The starting design is an antibody Fv that sits across the strands of an archaeal PRC-barrel domain-containing protein, with CDR-H3 at the centre and CDR-H2 and the VL loops around it. Every structure and binding outcome here is computed, and nothing has been measured.

Target sequence: MTDMRSDELRSRPVILPDGRVLGMVHDAIVDVESTSITHLFVTSPPPQIVEDSIHIAIPWRWVRSIGDVVVLRWFPQTPIPKSR

Starting design: VH: QVQLQQSGPELVRPGVSVKISCKGSGHTFTGYTMHWVRQSHVKSLEWIGVIYPFDGVANYNQRFKGKATMTVDKSSSTAYLELARLTSEDSAIYYCSRSRFLAISLFAYWGQGTTLTVSS VL: DIMLTQSPLSLPVSLGDQASISCRSSQGYSAELLSLLLEWYLQKPGQSPKLLIYKASNRASGVPDRFSGSGSGTDFILKISRVEAEDLGVYYCFQALPDSSTFGGGTKLEIK

The two are predicted to dock like this:
Amino acid sequence: MTDMRSDELRSRPVILPDGRVLGMVHDAIVDVESTSITHLFVTSPPPQIVEDSIHIAIPWRWVRSIGDVVVLRWFPQTPIPKSR
Amino acid sequence: QVQLQQSGPELVRPGVSVKISCKGSGHTFTGYTMHWVRQSHVKSLEWIGVIYPFDGVANYNQRFKGKATMTVDKSSSTAYLELARLTSEDSAIYYCSRSRFLAISLFAYWGQGTTLTVSS
Amino acid sequence: DIMLTQSPLSLPVSLGDQASISCRSSQGYSAELLSLLLEWYLQKPGQSPKLLIYKASNRASGVPDRFSGSGSGTDFILKISRVEAEDLGVYYCFQALPDSSTFGGGTKLEIK
Repeated sequence: MTDMRSDELRSRPVILPDGRVLGMVHDAIVDVESTSITHLFVTSPPPQIVEDSIHIAIPWRWVRSIGDVVVLRWFPQTPIPKSR
Repeated sequence: QVQLQQSGPELVRPGVSVKISCKGSGHTFTGYTMHWVRQSHVKSLEWIGVIYPFDGVANYNQRFKGKATMTVDKSSSTAYLELARLTSEDSAIYYCSRSRFLAISLFAYWGQGTTLTVSS
Repeated sequence: DIMLTQSPLSLPVSLGDQASISCRSSQGYSAELLSLLLEWYLQKPGQSPKLLIYKASNRASGVPDRFSGSGSGTDFILKISRVEAEDLGVYYCFQALPDSSTFGGGTKLEIK
């Protein structure tokens, strides 16, 4: 996905494989050297999906498709727990 | 109590390799990311890289590419840091630290550290 | 690569003083993103680093409210409103980009 500009993804909803909304893309993280997107940054995800709603970075390799929304091919068992 | 247990101190000669281990909690090991950080008196804290235990993918600080190799063994809930072609500048305390899976750093849990001394 | 430059490198204080520590980034990603990824750590002698501040201004659990973080863009500040003996040690800023995280060089807070 090397020709997608990072600002084109801002504010698109991120959809889990089970259909739940993880949140909105805050930003795409781009490796300057390769110009490839490496991660999607999502702030304040629902606490039912990520405990304490801490921000997360989704590896680009987990993206299944991009349209009006971003659909993930895979996501770990929810909720992603507090460190305990 | 201790969530991350690192292997003991290492004293090695220049030019060899060493492999440091970091054993984490068993049933939740793939639910976290593992980071490696080193600390020396000269350069303070340096981030070495991150490994994702779920899929085994690692990403390295550019300064450590070719020097460091991170791997995981899910069956033993253990992360490994291998350091190659050691010089005295690699003498440091090496820490593993974990963050929640996909979470951007929040190094709340650190291993006890592994002291590496590379003597001439 | 993002470089973090801390100043001062050493900050001598008297107990009860206010202290300010600066962290400046060289760039690499949007200033808004850096503000969300900027963290502060305190390392006391013989201990591993301990998280104080995340997202530039949010205190971690159990951190006294005399610690405050601020800043945006490329310039970030950690303030201690009234230094206590337990606050002495080395402070590090840290930018938490998932594949290219970076520590600042550290600021030693010490007694005059």

Numbering runs sequentially along each chain; binder residues are labelled VH or VL, and unlabelled ones are the target's. VH Leu102 nestles among Ile56, Pro59, Trp62 and Phe75, its backbone hydrogen-bonded to that of Ala57. VH Ile104 and the CDR-L1 leucines gather around Phe41. In CDR-H2, VH Tyr52 hydrogen-bonds to His39 and VH Asp55 forms a salt bridge with Arg61, while VH Arg100 of CDR-H3 spans the loops carrying Glu51 and Pro81.

The first trial puts tryptophan in place of VH Phe54, leucine in place of VH Val57 and glutamate in place of VL Gly28, and predicted affinity is lower. The original VH residues rest against Trp62, Trp74 and Arg61, where larger side chains may not fit. The variant cannot be placed reliably, however, so that remains a guess. The start stays as the working design.

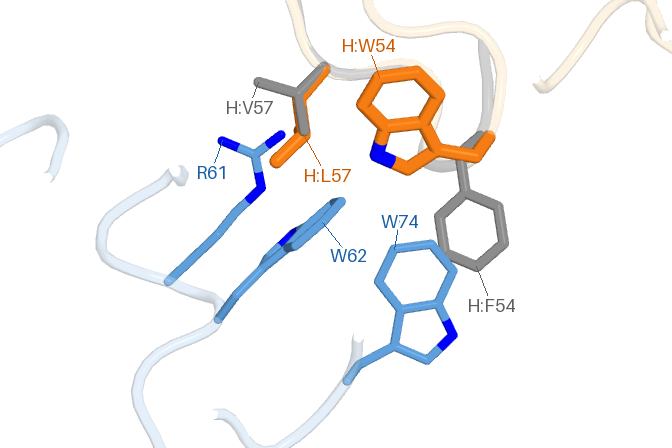
The swaps to VH Trp54 and VH Leu57, laid onto the earlier pose near Arg61, Trp62 and Trp74, with old side chains gray, new ones orange and target residues blue. The close-ups each come from a single predicted structure, whose polar contacts are dashed; the description keeps to bonds found in a majority of the models.

Aspartate in place of VH Gly31, with threonine in place of VL Asp99, is predicted to improve binding. Where glycine had no steady partner, VH Asp31 meets Pro76 and hydrogen-bonds to the Gln77 backbone, while VL position 99 trades His39 for Thr38. The whole pose also shifts, giving VH Arg100 a salt bridge to Glu51, so the credit cannot be divided. Both swaps are kept.

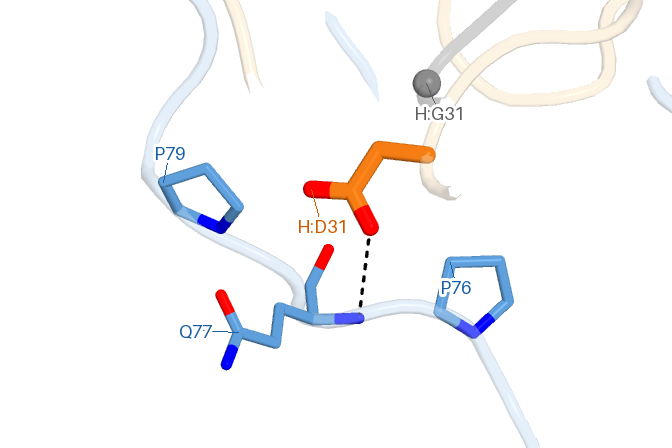
Aspartate in place of VH Gly31, beside Pro76, Gln77 and Pro79.

With aspartate in place of VH Ala108 and phenylalanine in place of VL Leu33, predicted affinity is about the same. The ring keeps Phe41 and extends to Asp27 and Ile29, but the new aspartate finds no steady partner and VH Asp31 loses its hydrogen bond. Gains and losses may cancel, and neither swap is retained.

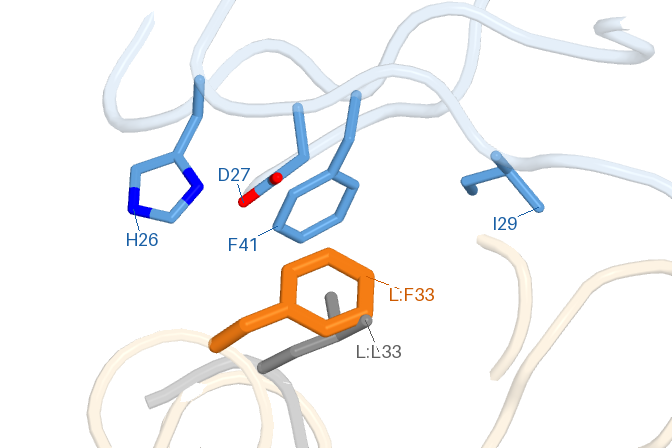
Phenylalanine in place of VL Leu33, with His26, Asp27, Ile29 and Phe41.

The next trial has valine in place of VH Phe54 and leucine in place of both VH Phe101 and VH Phe107, and the predicted effect is positive. Valine still reaches Trp74. VH position 101 leaves Val50, Phe75, Thr78 and Pro79 for Trp62 and Pro76, while VH position 107 stays off the target. Smaller hydrophobic residues may let the loops settle more comfortably, since VH Arg100 regains its bond to the Pro81 backbone, although its Glu51 salt bridge goes. All three swaps enter the working design.

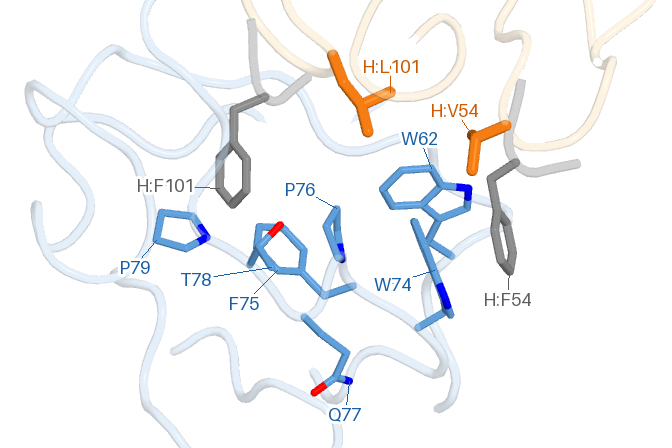
The swaps to VH Leu101 and VH Val54, with Trp62 and the stretch from Trp74 to Pro79.

Glutamine in place of VH Asn59, phenylalanine in place of VH Ile104 and glutamine in place of VL Leu97 are together predicted to impair binding. Isoleucine fits against Phe41, His55 and Ile56, whereas the ring lies against His39 and Ala57. The other positions only graze the target to begin with, so the lost isoleucine fit is a plausible cause. The swaps are dropped.

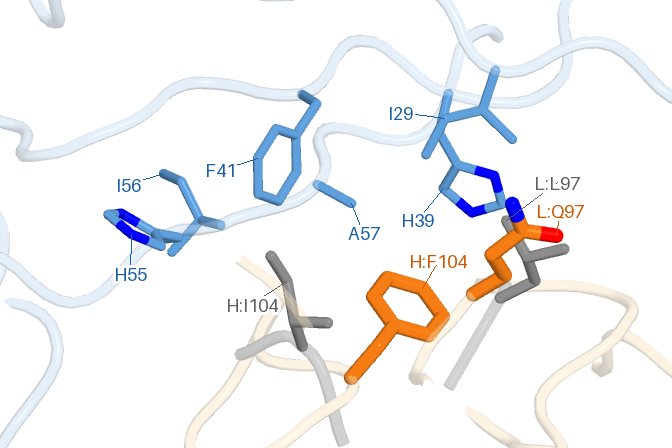
The swaps to VH Phe104 and VL Gln97, with Ile29, His39, Phe41 and His55 to Ala57.

Isoleucine in place of VH Tyr52 and tryptophan in place of VL Leu33 give a far lower predicted affinity. Isoleucine cannot make the hydrogen bond to His39 and only brushes Pro59, and the nearby salt bridge from VH Asp55 to Arg61 disappears. Tryptophan adds Asp27 and Ile29, but VH Ile104 loses Phe41. Since a ring at VL position 33 was tolerated earlier, suspicion falls mainly on losing the tyrosine.

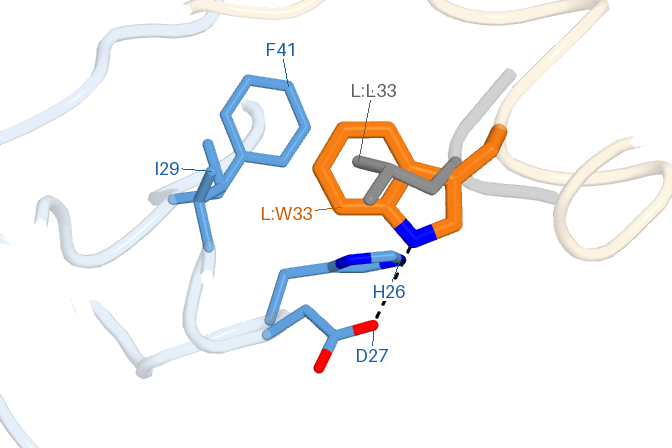
Tryptophan in place of VL Leu33, with His26, Asp27, Ile29 and Phe41.

For glutamate in place of VH Tyr32, asparagine in place of VH Arg100 and glutamate in place of VL Leu36, the predicted effect is strongly negative. Asparagine keeps the bond to the Pro81 backbone but loses the Glu51 backbone, Ile54, Lys82 and Ser83, apparently being too short to span both loops. VH Glu32 gives up the tyrosine's contact with Pro81, while VL Glu36 stays against His55. The working design stands.

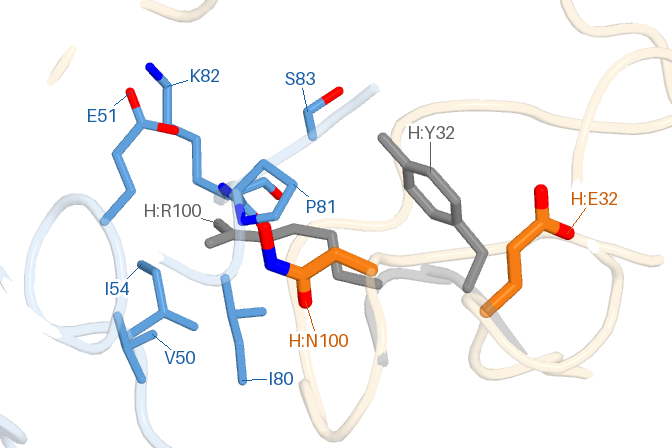
The swaps to VH Asn100 and VH Glu32, with Val50, Glu51, Ile54 and Ile80 to Ser83.

Tyrosine in place of VH Ala103 and asparagine in place of VH Ile104 lower the predicted affinity. Tyrosine gains a hydrophobic seat on Val50, Ile54 and Ile56, but may crowd VH Arg100, which lets go of Glu51 and Ile54. The polar asparagine holds none of the isoleucine's contacts. Neither swap goes forward.

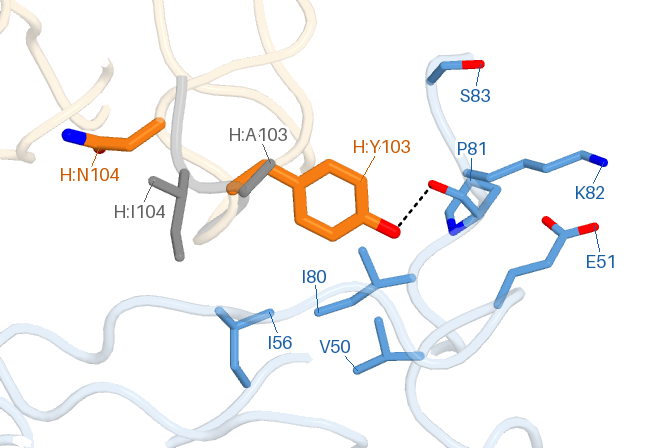
The swaps to VH Tyr103 and VH Asn104, with Val50, Glu51, Ile56 and Ile80 to Ser83.

With glycine in place of VH Ser105, aspartate in place of VH Ala108 and arginine in place of VL Ser30, predicted affinity is higher. Unlike the serine, VL Arg30 engages the target, forming a salt bridge with Asp27 and a hydrogen bond to the Ala28 backbone, which may outweigh the like charge of nearby Arg10. VH Asp108 this time hydrogen-bonds to Ser83. VH position 105 has no steady contact before or after, so any effect there is presumably indirect. The working design takes all three.

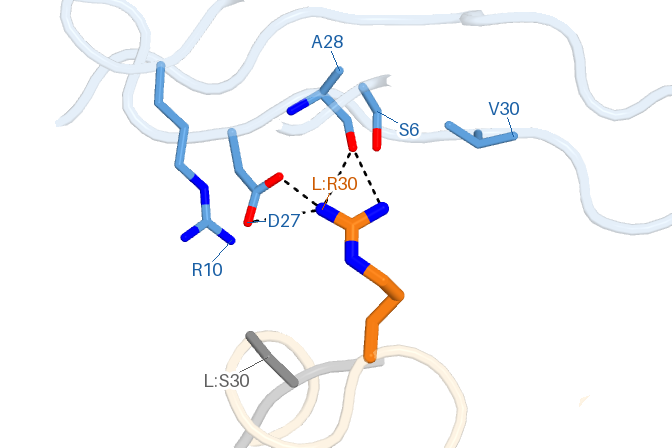
Arginine in place of VL Ser30, with Ser6, Arg10, Asp27, Ala28 and Val30.

Tyrosine in place of VH Ile104, tryptophan in place of VL Tyr29 and leucine in place of VL Pro98 are predicted to impair binding severely. Each larger residue loses something: Ala57, a glancing touch on Val30, and Ile29, respectively. Removing the proline may also loosen CDR-L3, but these modest contact changes do not fully explain the drop. All are discarded.

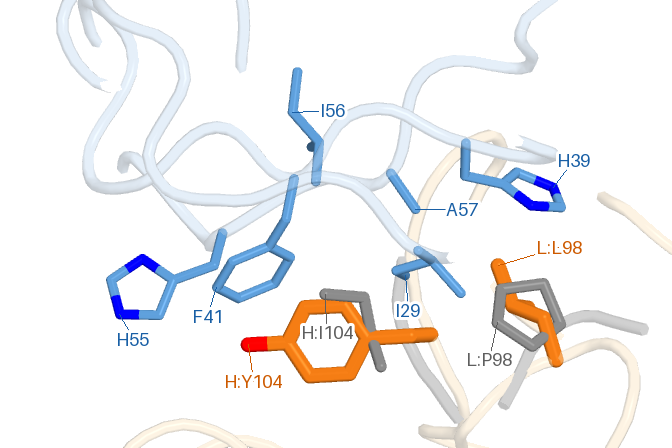
The swaps to VH Tyr104 and VL Leu98, with Ile29, His39, Phe41 and His55 to Ala57.

Next come phenylalanine in place of VH Val54, serine in place of VL Arg30 and tyrosine in place of VL Thr99, and the predicted effect is negative. Both rings reach further, phenylalanine adding Trp62 and Pro76, and tyrosine spreading over Ile29 to Asp31 and bonding to the Val30 backbone. Serine, though, gives up Asp27 and Ala28, and the extra surface seemingly fails to repay that loss. The working design is unchanged.

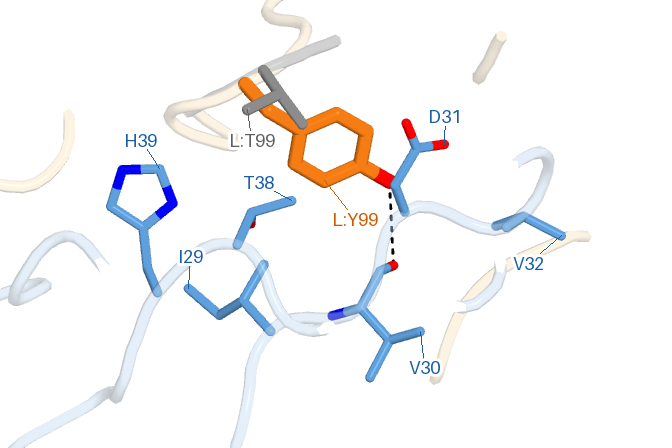
Tyrosine in place of VL Thr99, with Ile29 to Val32, Thr38 and His39.

When phenylalanine goes in place of both VH Tyr52 and VH Val54, and glycine in place of VL Arg30, predicted affinity is much lower. Contacts with Pro59 and Trp74 survive, but the links to Asp27 and Ala28 vanish, and VH Asp55 loses a hydrogen bond to Trp62. Without its hydroxyl, the ring at VH position 52 cannot bond to His39. The steeper fall than in the preceding trial suggests that this hydroxyl matters, without isolating it.

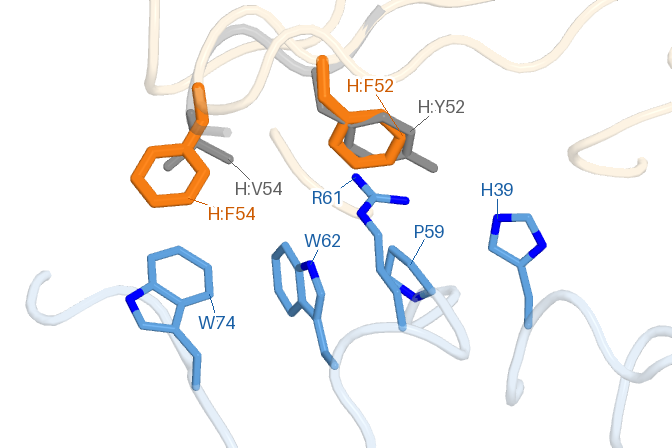
The swaps to VH Phe52 and VH Phe54, with His39, Pro59, Arg61, Trp62 and Trp74.

Valine in place of VH Tyr52, histidine in place of VH Asp108 and leucine in place of VL Pro98 have a large negative predicted effect. Histidine preserves the bond to Ser83, so the likelier culprits are valine, which abandons His39 and Pro59, and leucine, which loses Ile29. A new hydrogen bond from VH Gln62 to Glu33 does not rescue the variant.

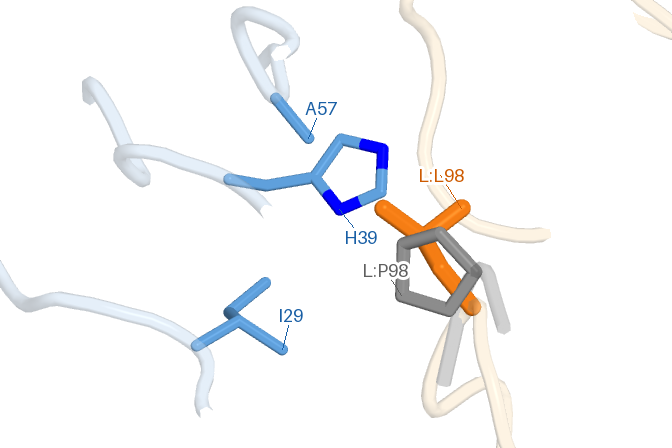
Leucine in place of VL Pro98, with Ile29, His39 and Ala57.

A trial with glutamine in place of VH Tyr32, asparagine in place of VH Asp55 and phenylalanine in place of VH Arg98 is predicted to impair binding greatly. No trustworthy pose emerges, so any explanation is tentative. Asparagine lacks the charge that pairs with Arg61, and the other two original residues, which only skim the target's C-terminal tail, may help shape the binder's loops. Nothing is kept.

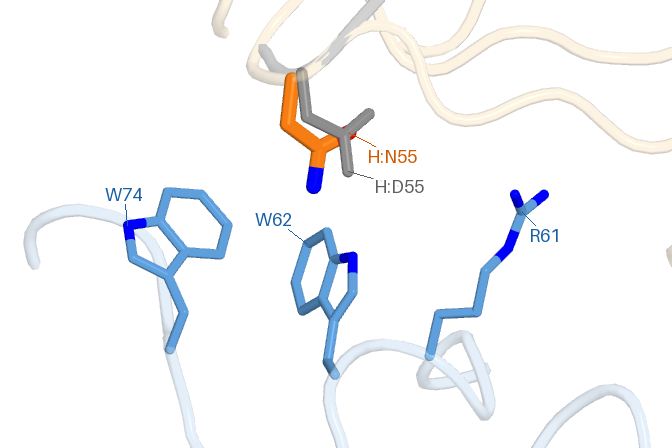
Asparagine in place of VH Asp55, with Arg61, Trp62 and Trp74.

Phenylalanine in place of VL Leu33 and serine in place of VL Leu97 leave predicted affinity essentially unchanged. The ring holds Phe41 and adds Ile29, while serine gives up the leucine's faint touch on Ile29. Polar contacts appear elsewhere, but VH Leu101 slips from Pro76 and VH Ile104 from His55. It looks like an even exchange, and the working design stays.

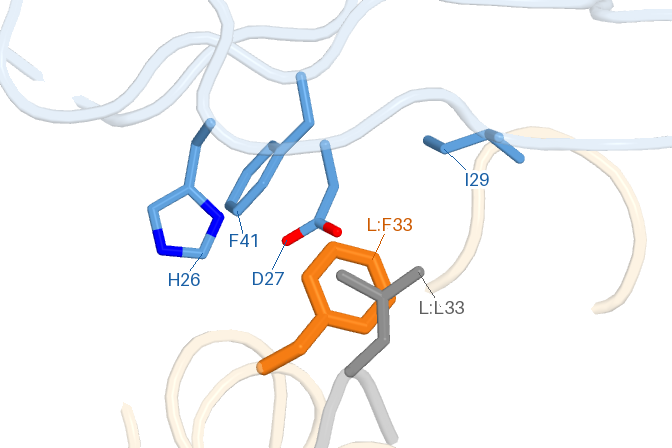
The swap to VL Phe33, with His26, Asp27, Ile29 and Phe41.

With methionine in place of VH Val54 and tyrosine in place of VH Arg100, predicted affinity is lower. Methionine adds Trp62 to Trp74. Tyrosine covers much the same surface as arginine but makes no hydrogen bonds to the Glu51 and Pro81 backbones, which suggests that covering these loops is no substitute for the guanidinium's donors.

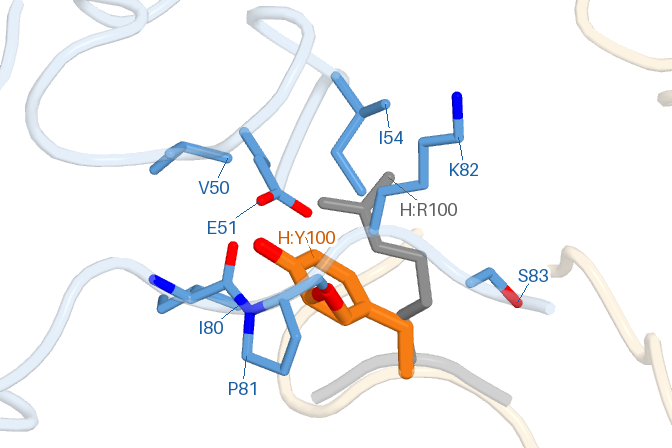
Tyrosine in place of VH Arg100, with Val50, Glu51, Ile54 and Ile80 to Ser83.

The best design overall is the one from the ninth trial, with a confidently modelled interface and far higher predicted affinity than the start. Its new residues are Asp31, Val54, Leu101, Gly105, Leu107 and Asp108 in VH, and Arg30 and Thr99 in VL.

Final design: VH: QVQLQQSGPELVRPGVSVKISCKGSGHTFTDYTMHWVRQSHVKSLEWIGVIYPVDGVANYNQRFKGKATMTVDKSSSTAYLELARLTSEDSAIYYCSRSRLLAIGLLDYWGQGTTLTVSS VL: DIMLTQSPLSLPVSLGDQASISCRSSQGYRAELLSLLLEWYLQKPGQSPKLLIYKASNRASGVPDRFSGSGSGTDFILKISRVEAEDLGVYYCFQALPTSSTFGGGTKLEIK

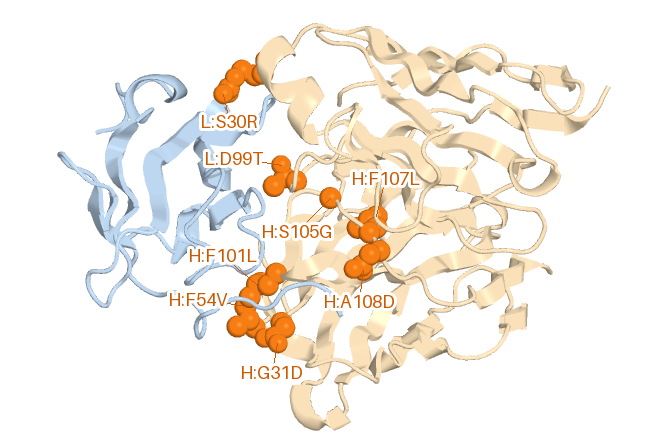
The whole final complex, with the target pale blue, the binder pale orange and side chains that differ from the start as orange spheres.

Against this target, the predictions favor an aliphatic centre ringed by specific polar contacts, though swaps always came in groups and each position's role is inferred. VH Leu102, never varied, lies by Pro59 and Trp62, while VH Ile104 and the leucines at VL positions 33, 36 and 37 surround Phe41. Around them, the favored residues are VH Tyr52 for its hydrogen bond to His39, an acidic VH Asp55 facing Arg61, the long donor VH Arg100 between the Glu51 and Pro81 backbones, and a basic VL Arg30 beside Asp27. Compact hydrophobic residues suit VH positions 54 and 101, as proline suits VL position 98. The predictions argue against removing those polar groups, putting an aromatic or polar residue at VH position 104, or adding bulk simply to touch more of the target.